Designing a nanobody against an EthD domain-containing protein

The target is an EthD domain-containing protein from Paracoccaceae: MSAQVSGPALTLVFLEDAMVLTRRTFADWRAVQEHFPRYKASLAPDVPAHLVEYLSFDYPDMPEATGHDWSEVVAAFVASGAEEMPLARDGAWVCRC

The starting nanobody, numbered sequentially like the target: QVQLQESGGGLVQPGGSLRLSCAASGSTSSISIMGWYRQAPGKQRELVAAIFRSGNTLYADSVKGRFTISRDNAKNTVYLQMNSLKPEDTAVYYCTALASDVKKRYWGQGTQVTVSS

This is the structural model for those sequences.
Amino acid sequence: MSAQVSGPALTLVFLEDAMVLTRRTFADWRAVQEHFPRYKASLAPDVPAHLVEYLSFDYPDMPEATGHDWSEVVAAFVASGAEEMPLARDGAWVCRC
Amino acid sequence: QVQLQESGGGLVQPGGSLRLSCAASGSTSSISIMGWYRQAPGKQRELVAAIFRSGNTLYADSVKGRFTISRDNAKNTVYLQMNSLKPEDTAVYYCTALASDVKKRYWGQGTQVTVSS
């Protein structure tokens, strides 16, 4: 019911050849740029629910291509405890539940 | 179909402010997200800020804390308040709207923002 935050803040990062979701914290966007080779841009850190909403609207082709919903993919990442998860690489979706 | 009209761009000195507006007209009842992308010469278009029907907002990391997106639902208009502008904010800013029921994305023609001393 609540759109209230659930789970840790995550950073969605766009690289020249990939998209990556990370739970690593950074002081600012320049720290993100220094950490990721071939950095293009990143979103300000936000909670899983907000990122799912954004991903669902801007990347509706991932669920169609993979058979997974964005909510499932992001929830699996949060539950995994992994520091980061690639979402896309070299023009292909690589994210999984 | 939806038409988007941007306004408010211009030339401003570093540290200055601008307020962009984007008015949506036409079949606007299905719009689920409105937002701003920008494109600097030689670069790919990038997300700046978005606002959802829910009221949730998202920002590019490079503008968070300096830019604020807001919406006037009665006027179907979205605003981008840009403060503490820097030369790297120089770009053409495009309004965008997503009509989720037909899965169509609409774009404005763009407004130039130039930050230069």

Every structure and outcome here is a computed prediction, with nothing measured at the bench.

Problem: What does S100V+R105Y do to the starting nanobody?

Solution: Predicted affinity falls sharply. Binder S100 grazed target F57, and R105, also in CDR3, formed a salt bridge with target D58. The candidate has no reliable pose. Losing the positive charge is a plausible cause, though neither mutation is tested alone.

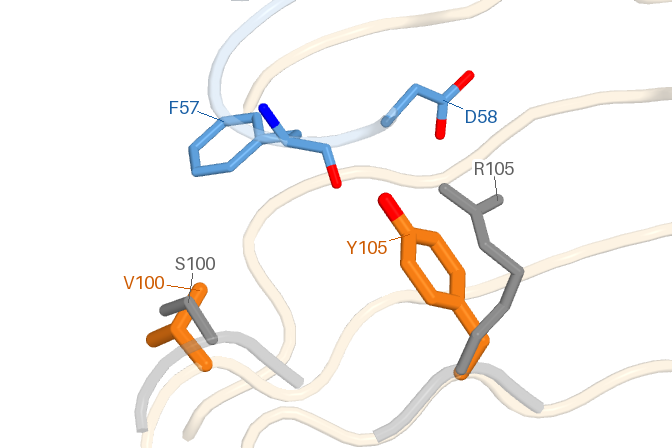
S100V+R105Y overlaid on the earlier pose near F57 and D58, with old side chains gray, new ones orange and target residues blue. Throughout, dashed lines are the polar contacts of just the one model drawn; the discussion ignores those that don't recur across predictions.

Problem: What if the pair is K103S+R105Y?

Solution: This too is predicted to bind far worse, again without a dependable pose. Binder K103 had no lasting contact, so suspicion falls on the shared R105Y: tyrosine cannot form a salt bridge with target D58. The starting design remains the incumbent.

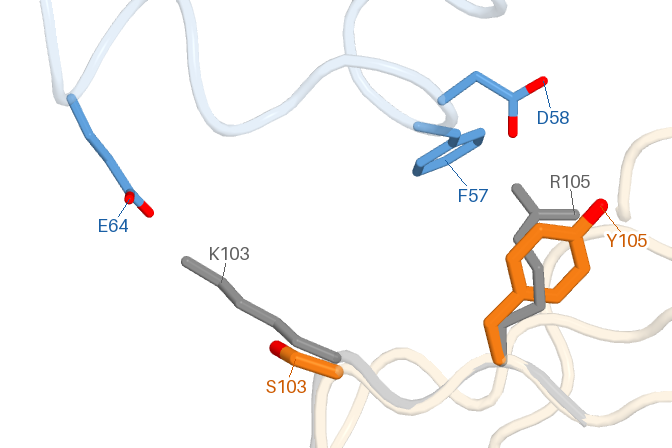
K103S+R105Y overlaid on the earlier pose near target F57, D58 and E64.

Problem: How does S32N, in CDR1, fare?

Solution: Computed binding goes up, and this candidate becomes the incumbent. The serine only brushed target F57 and the asparagine has no consistent partner, so the contacts leave the gain unexplained.

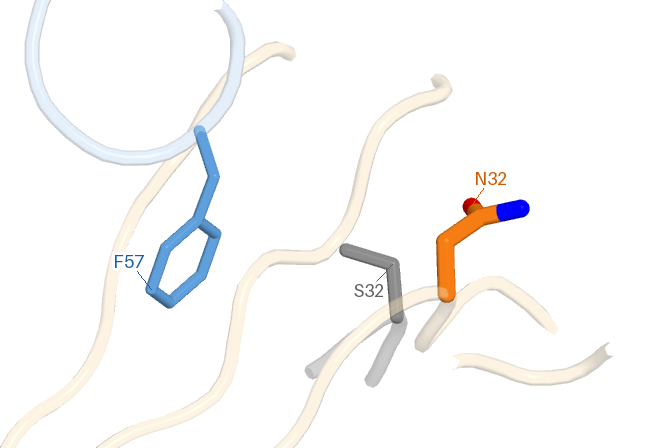
S32N beside target F57.

Problem: What follows from adding I33R+R105K?

Solution: The pair is predicted to be beneficial and is carried forward. Binder position 33 trades packing on target F57 for a salt bridge with D58. K105 keeps its own bridge to D58, though not the arginine's packing on F57. Binder N32 and F52 gain contact with F57, and S54 a hydrogen bond to target E53. A second positive charge beside the aspartate may help, but the mutations cannot be credited separately.

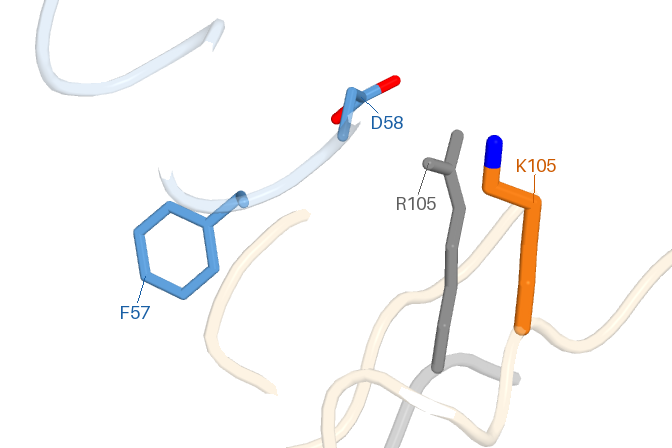
R105K beside target F57 and D58.

Problem: What does V102L do in CDR3?

Solution: Predicted affinity rises, giving a new incumbent. The valine packed on target P60, whereas the leucine has no steady contact in this model. Binder R33 gains packing on target F57, so the benefit may be indirect.

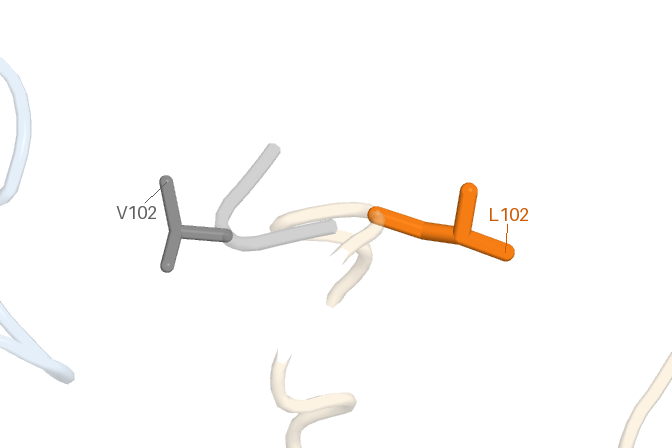
V102L, with the old binder overlaid on the new pose.

Problem: Can isoleucine stand in for leucine in CDR2, as L58I?

Solution: The candidate is a much poorer predicted binder. Both side chains pack on target Y54, but the pose moves, parting binder D61 from target L43 and breaking the incumbent's salt bridge from binder K103 to target E64. Branching closer to the backbone may fit this spot badly.

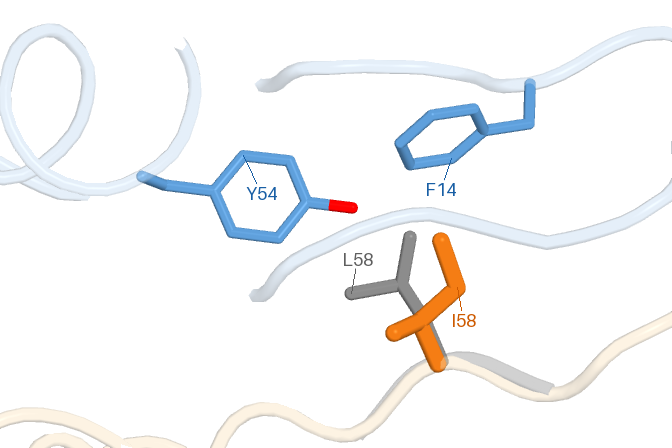
L58I near target F14 and Y54, with the old binder overlaid on the new pose.

Problem: How does F52H, one ring for another, compare?

Solution: Computed binding drops steeply. Binder F52, in CDR2, lay against target E53, Y54 and F57, and with histidine no trustworthy pose emerges. A smaller, more polar ring probably serves this largely aromatic patch poorly.

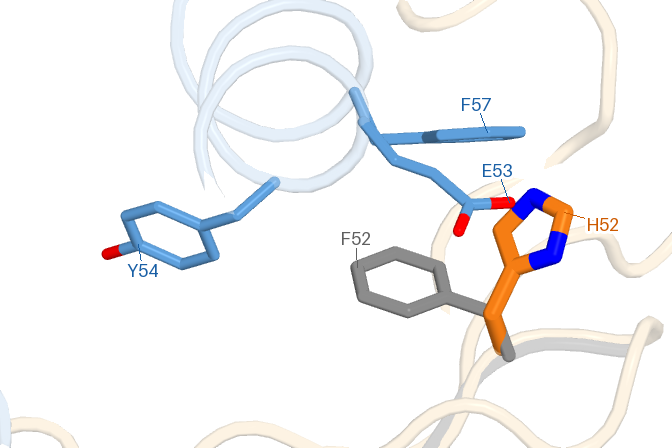
F52H overlaid on the earlier pose near target E53, Y54 and F57.

Problem: What happens with S54G+Y59K?

Solution: The pair is predicted to be strongly deleterious, and its pose is uncertain. Binder S54 hydrogen-bonded to target E53, which a glycine cannot do through a side chain. Binder Y59 paired backbone to backbone with target A44, which lysine could in principle preserve. Either mutation may be responsible.

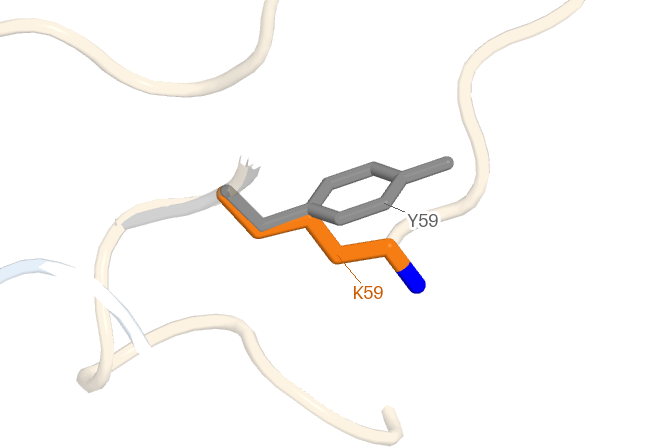
The binder's Y59K mutation.

Problem: Is N56T tolerated in CDR2?

Solution: It is predicted to bind far worse, with no settled pose. The asparagine packed on target H50 and hydrogen-bonded to both H50 and E53. Threonine is polar too, but probably too short to reach both partners.

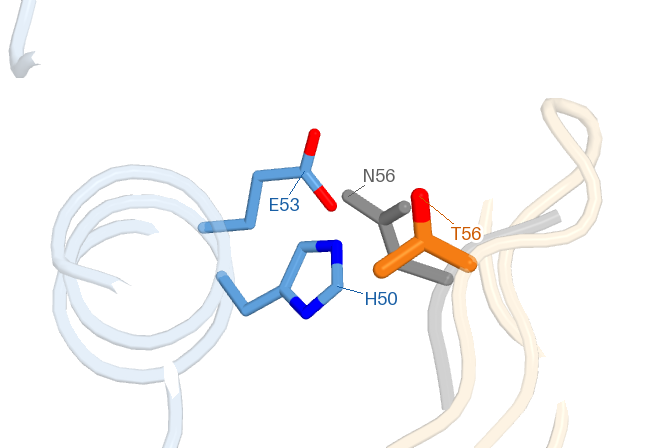
N56T beside target H50 and E53.

Problem: What does the extra methyl group of S100T do?

Solution: It is predicted to be neutral, and the incumbent stays. Either residue only skims target F57. The bridge from binder K103 to target E64 disappears, which suggests that it contributes little.

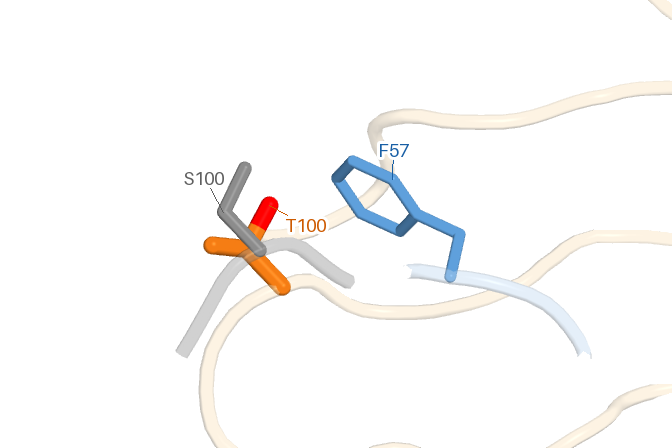
S100T beside target F57.

Problem: What about T57L, in CDR2?

Solution: Predicted affinity falls a long way. The threonine lightly touched target D46, and the leucine brushes both D46 and H50. Binder K103 loses its bridge, but that just proved dispensable, so the contacts do not account for the drop.

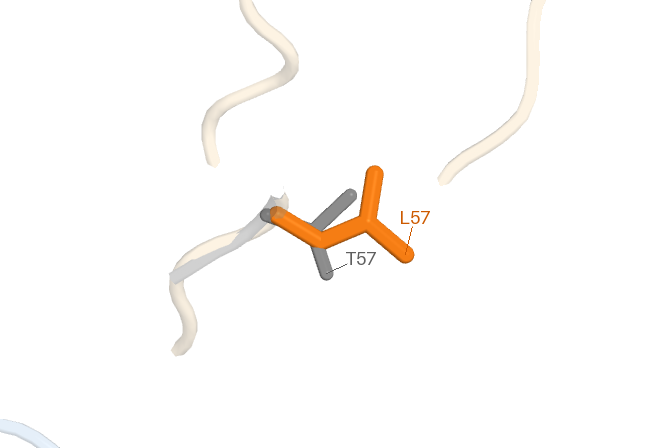
The binder's T57L mutation.

Problem: How does N56H+K103Y fare?

Solution: Computed binding goes down. Binder H56 packs on target H50 and E53 and still hydrogen-bonds to E53, but no longer to H50. Y103 exchanges the bridge to target E64 for packing on P60. Binder R33 also leaves target F57, and S54 loses its bond to E53. The thinner hydrogen-bond network may be the cost, though the mutations are not separated.

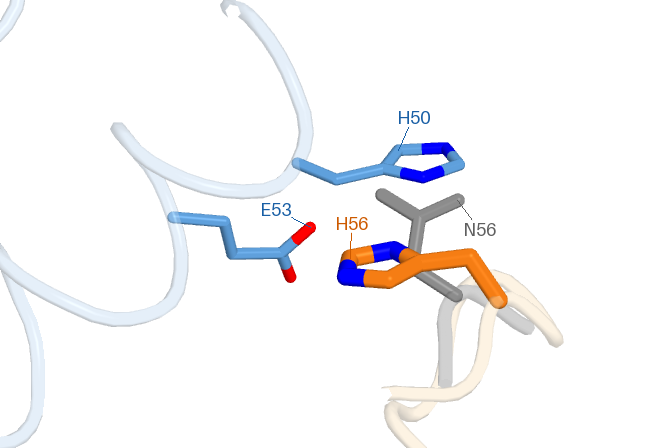
N56H beside target H50 and E53.

Problem: What is the effect of S54N+L98M?

Solution: The candidate is predicted to bind much worse. Binder N54 lacks the serine's bond to target E53, and M98, in CDR3, packs on target Y54 instead of F57 and D58. The pose changes, with binder R33 also moving from F57 to Y54 and N56 losing its bond to target H50. Either mutation could have started this rearrangement.

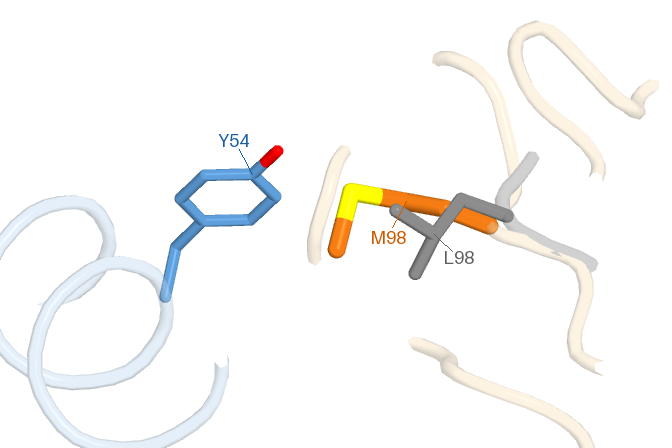
L98M near target Y54, with the old binder overlaid on the new pose.

Problem: Where does L58N+A99L lead?

Solution: Predicted affinity is far lower. Binder position 58 still meets target Y54 and position 99 still grazes F57, yet the nanobody sits differently. Together with L58I, this suggests that Y54 suits leucine's particular shape, although A99L may contribute.

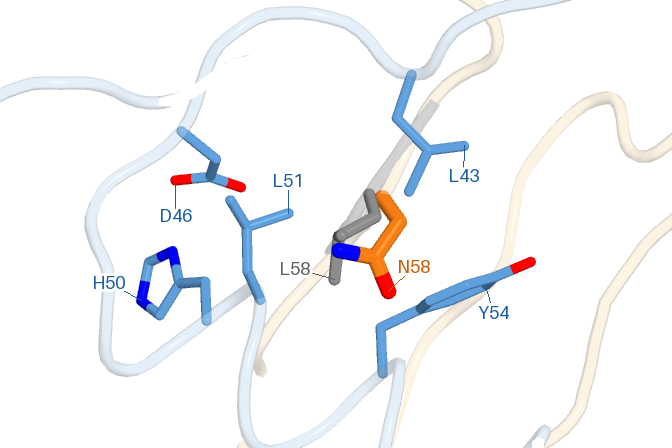
L58N among target L43, D46, H50, L51 and Y54.

Problem: What does the smaller side chain of T57S do?

Solution: It makes a poorer predicted binder, though less drastically than T57L. The faint contact with target D46 remains, and binder K103 again loses its bridge. Threonine's branched shape might support the binder's own backbone, as neither replacement shares it, but the contacts cannot confirm this.

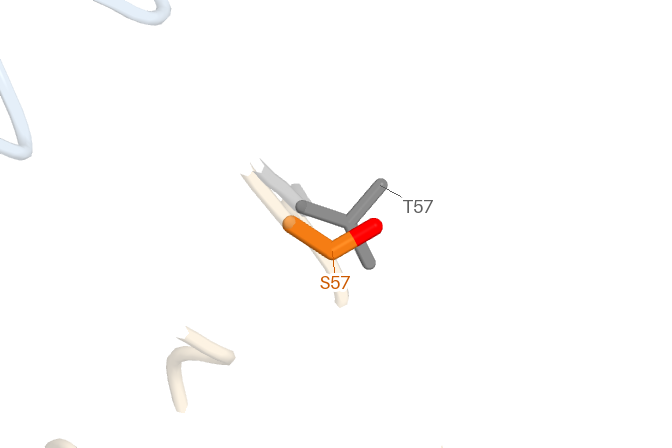
The binder's T57S mutation.

Problem: How does CDR1 respond to N32F+R33N?

Solution: Computed binding falls heavily, and no convincing pose is found. Both original residues packed on target F57, and R33 formed a salt bridge with D58. Asparagine gives up that charge and reach, while phenylalanine may crowd the site. Their shares are unknown.

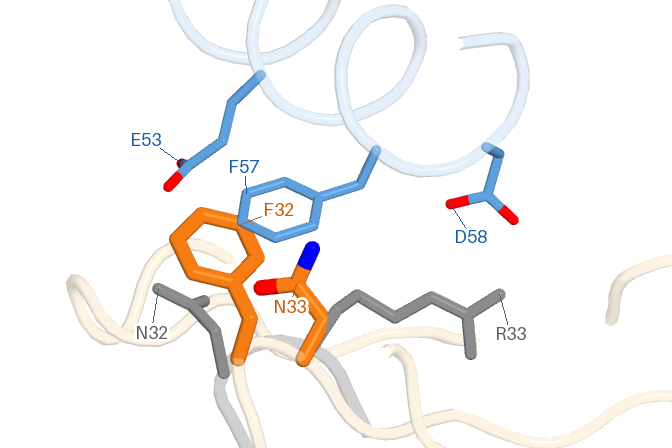
N32F+R33N overlaid on the earlier pose near target E53, F57 and D58.

Problem: What comes of L98I+S100I, in CDR3?

Solution: This candidate is predicted to bind better and takes over as incumbent. Binder I98 packs on target F57 and D58 as leucine did, I100 only grazes F57, and the K103 bridge is lost. The branched side chains may steady the loop, but no new contact explains the gain or assigns it to either mutation.

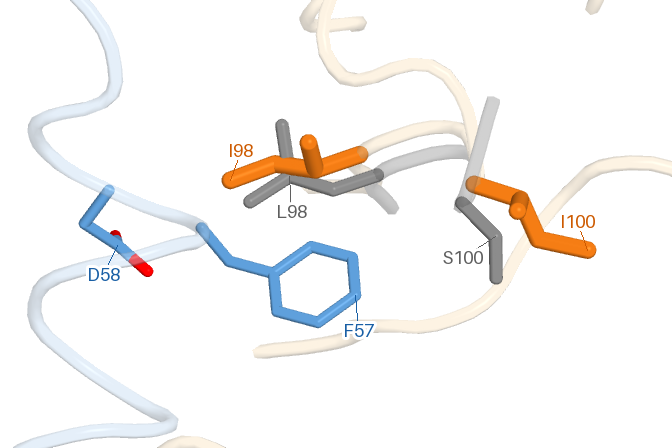
L98I+S100I beside target F57 and D58.

Problem: What does N32Y+L102T do to this incumbent?

Solution: The pair is predicted to be deleterious. Binder Y32 keeps contact with target F57 and adds a hydrogen bond to E53, but T102 loses the packing that L102 makes on F57 and P60 in the incumbent. Binder D61 and K103 gain contacts with target S42 and F57 respectively, while R33 leaves F57, S54 leaves E53 and I98 leaves D58. The losses apparently outweigh the gains, with neither mutation isolated.

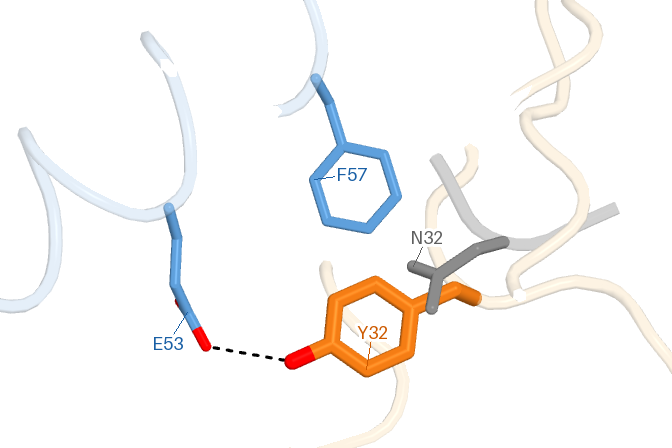
N32Y beside target E53 and F57.

The best design carries S32N+I33R+L98I+S100I+V102L+R105K and is predicted to bind far better than the start, with a confidently modelled interface: QVQLQESGGGLVQPGGSLRLSCAASGSTSSINRMGWYRQAPGKQRELVAAIFRSGNTLYADSVKGRFTISRDNAKNTVYLQMNSLKPEDTAVYYCTAIAIDLKKKYWGQGTQVTVSS

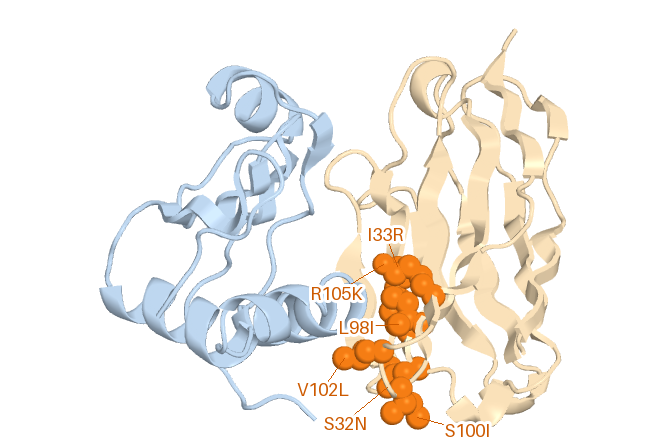
The final complex, with the target pale blue, the binder pale orange and side chains that differ from the start as orange spheres.

The predictions favor a binder that covers the target's helical Y54 and F57 with well-fitted nonpolar side chains: F52 against both, L47 and L58 on Y54, and I98 and L102 on F57, joined there by N32 and R33. Beside target D58 they favor positive residues at binder positions 33 and 105. In the final model, R33 makes the salt bridge, K105 bonds to the backbone of D58, and binder Y37 adds a hydrogen bond. Target H50 and E53 suit compact polar partners, with N56 bonding to both and S54 to E53.

Further contacts persist from the start, largely untested. Binder Y59 and D61 pair with the backbone of target A44 and S42, and binder Q44 and E88 meet target K40 and R30.

The predictions argue against removing the positive charges near target D58, and against even conservative substitutions at binder F52, N56, T57 and L58. The modelled gains come from CDR1 and CDR3, with CDR2 left intact.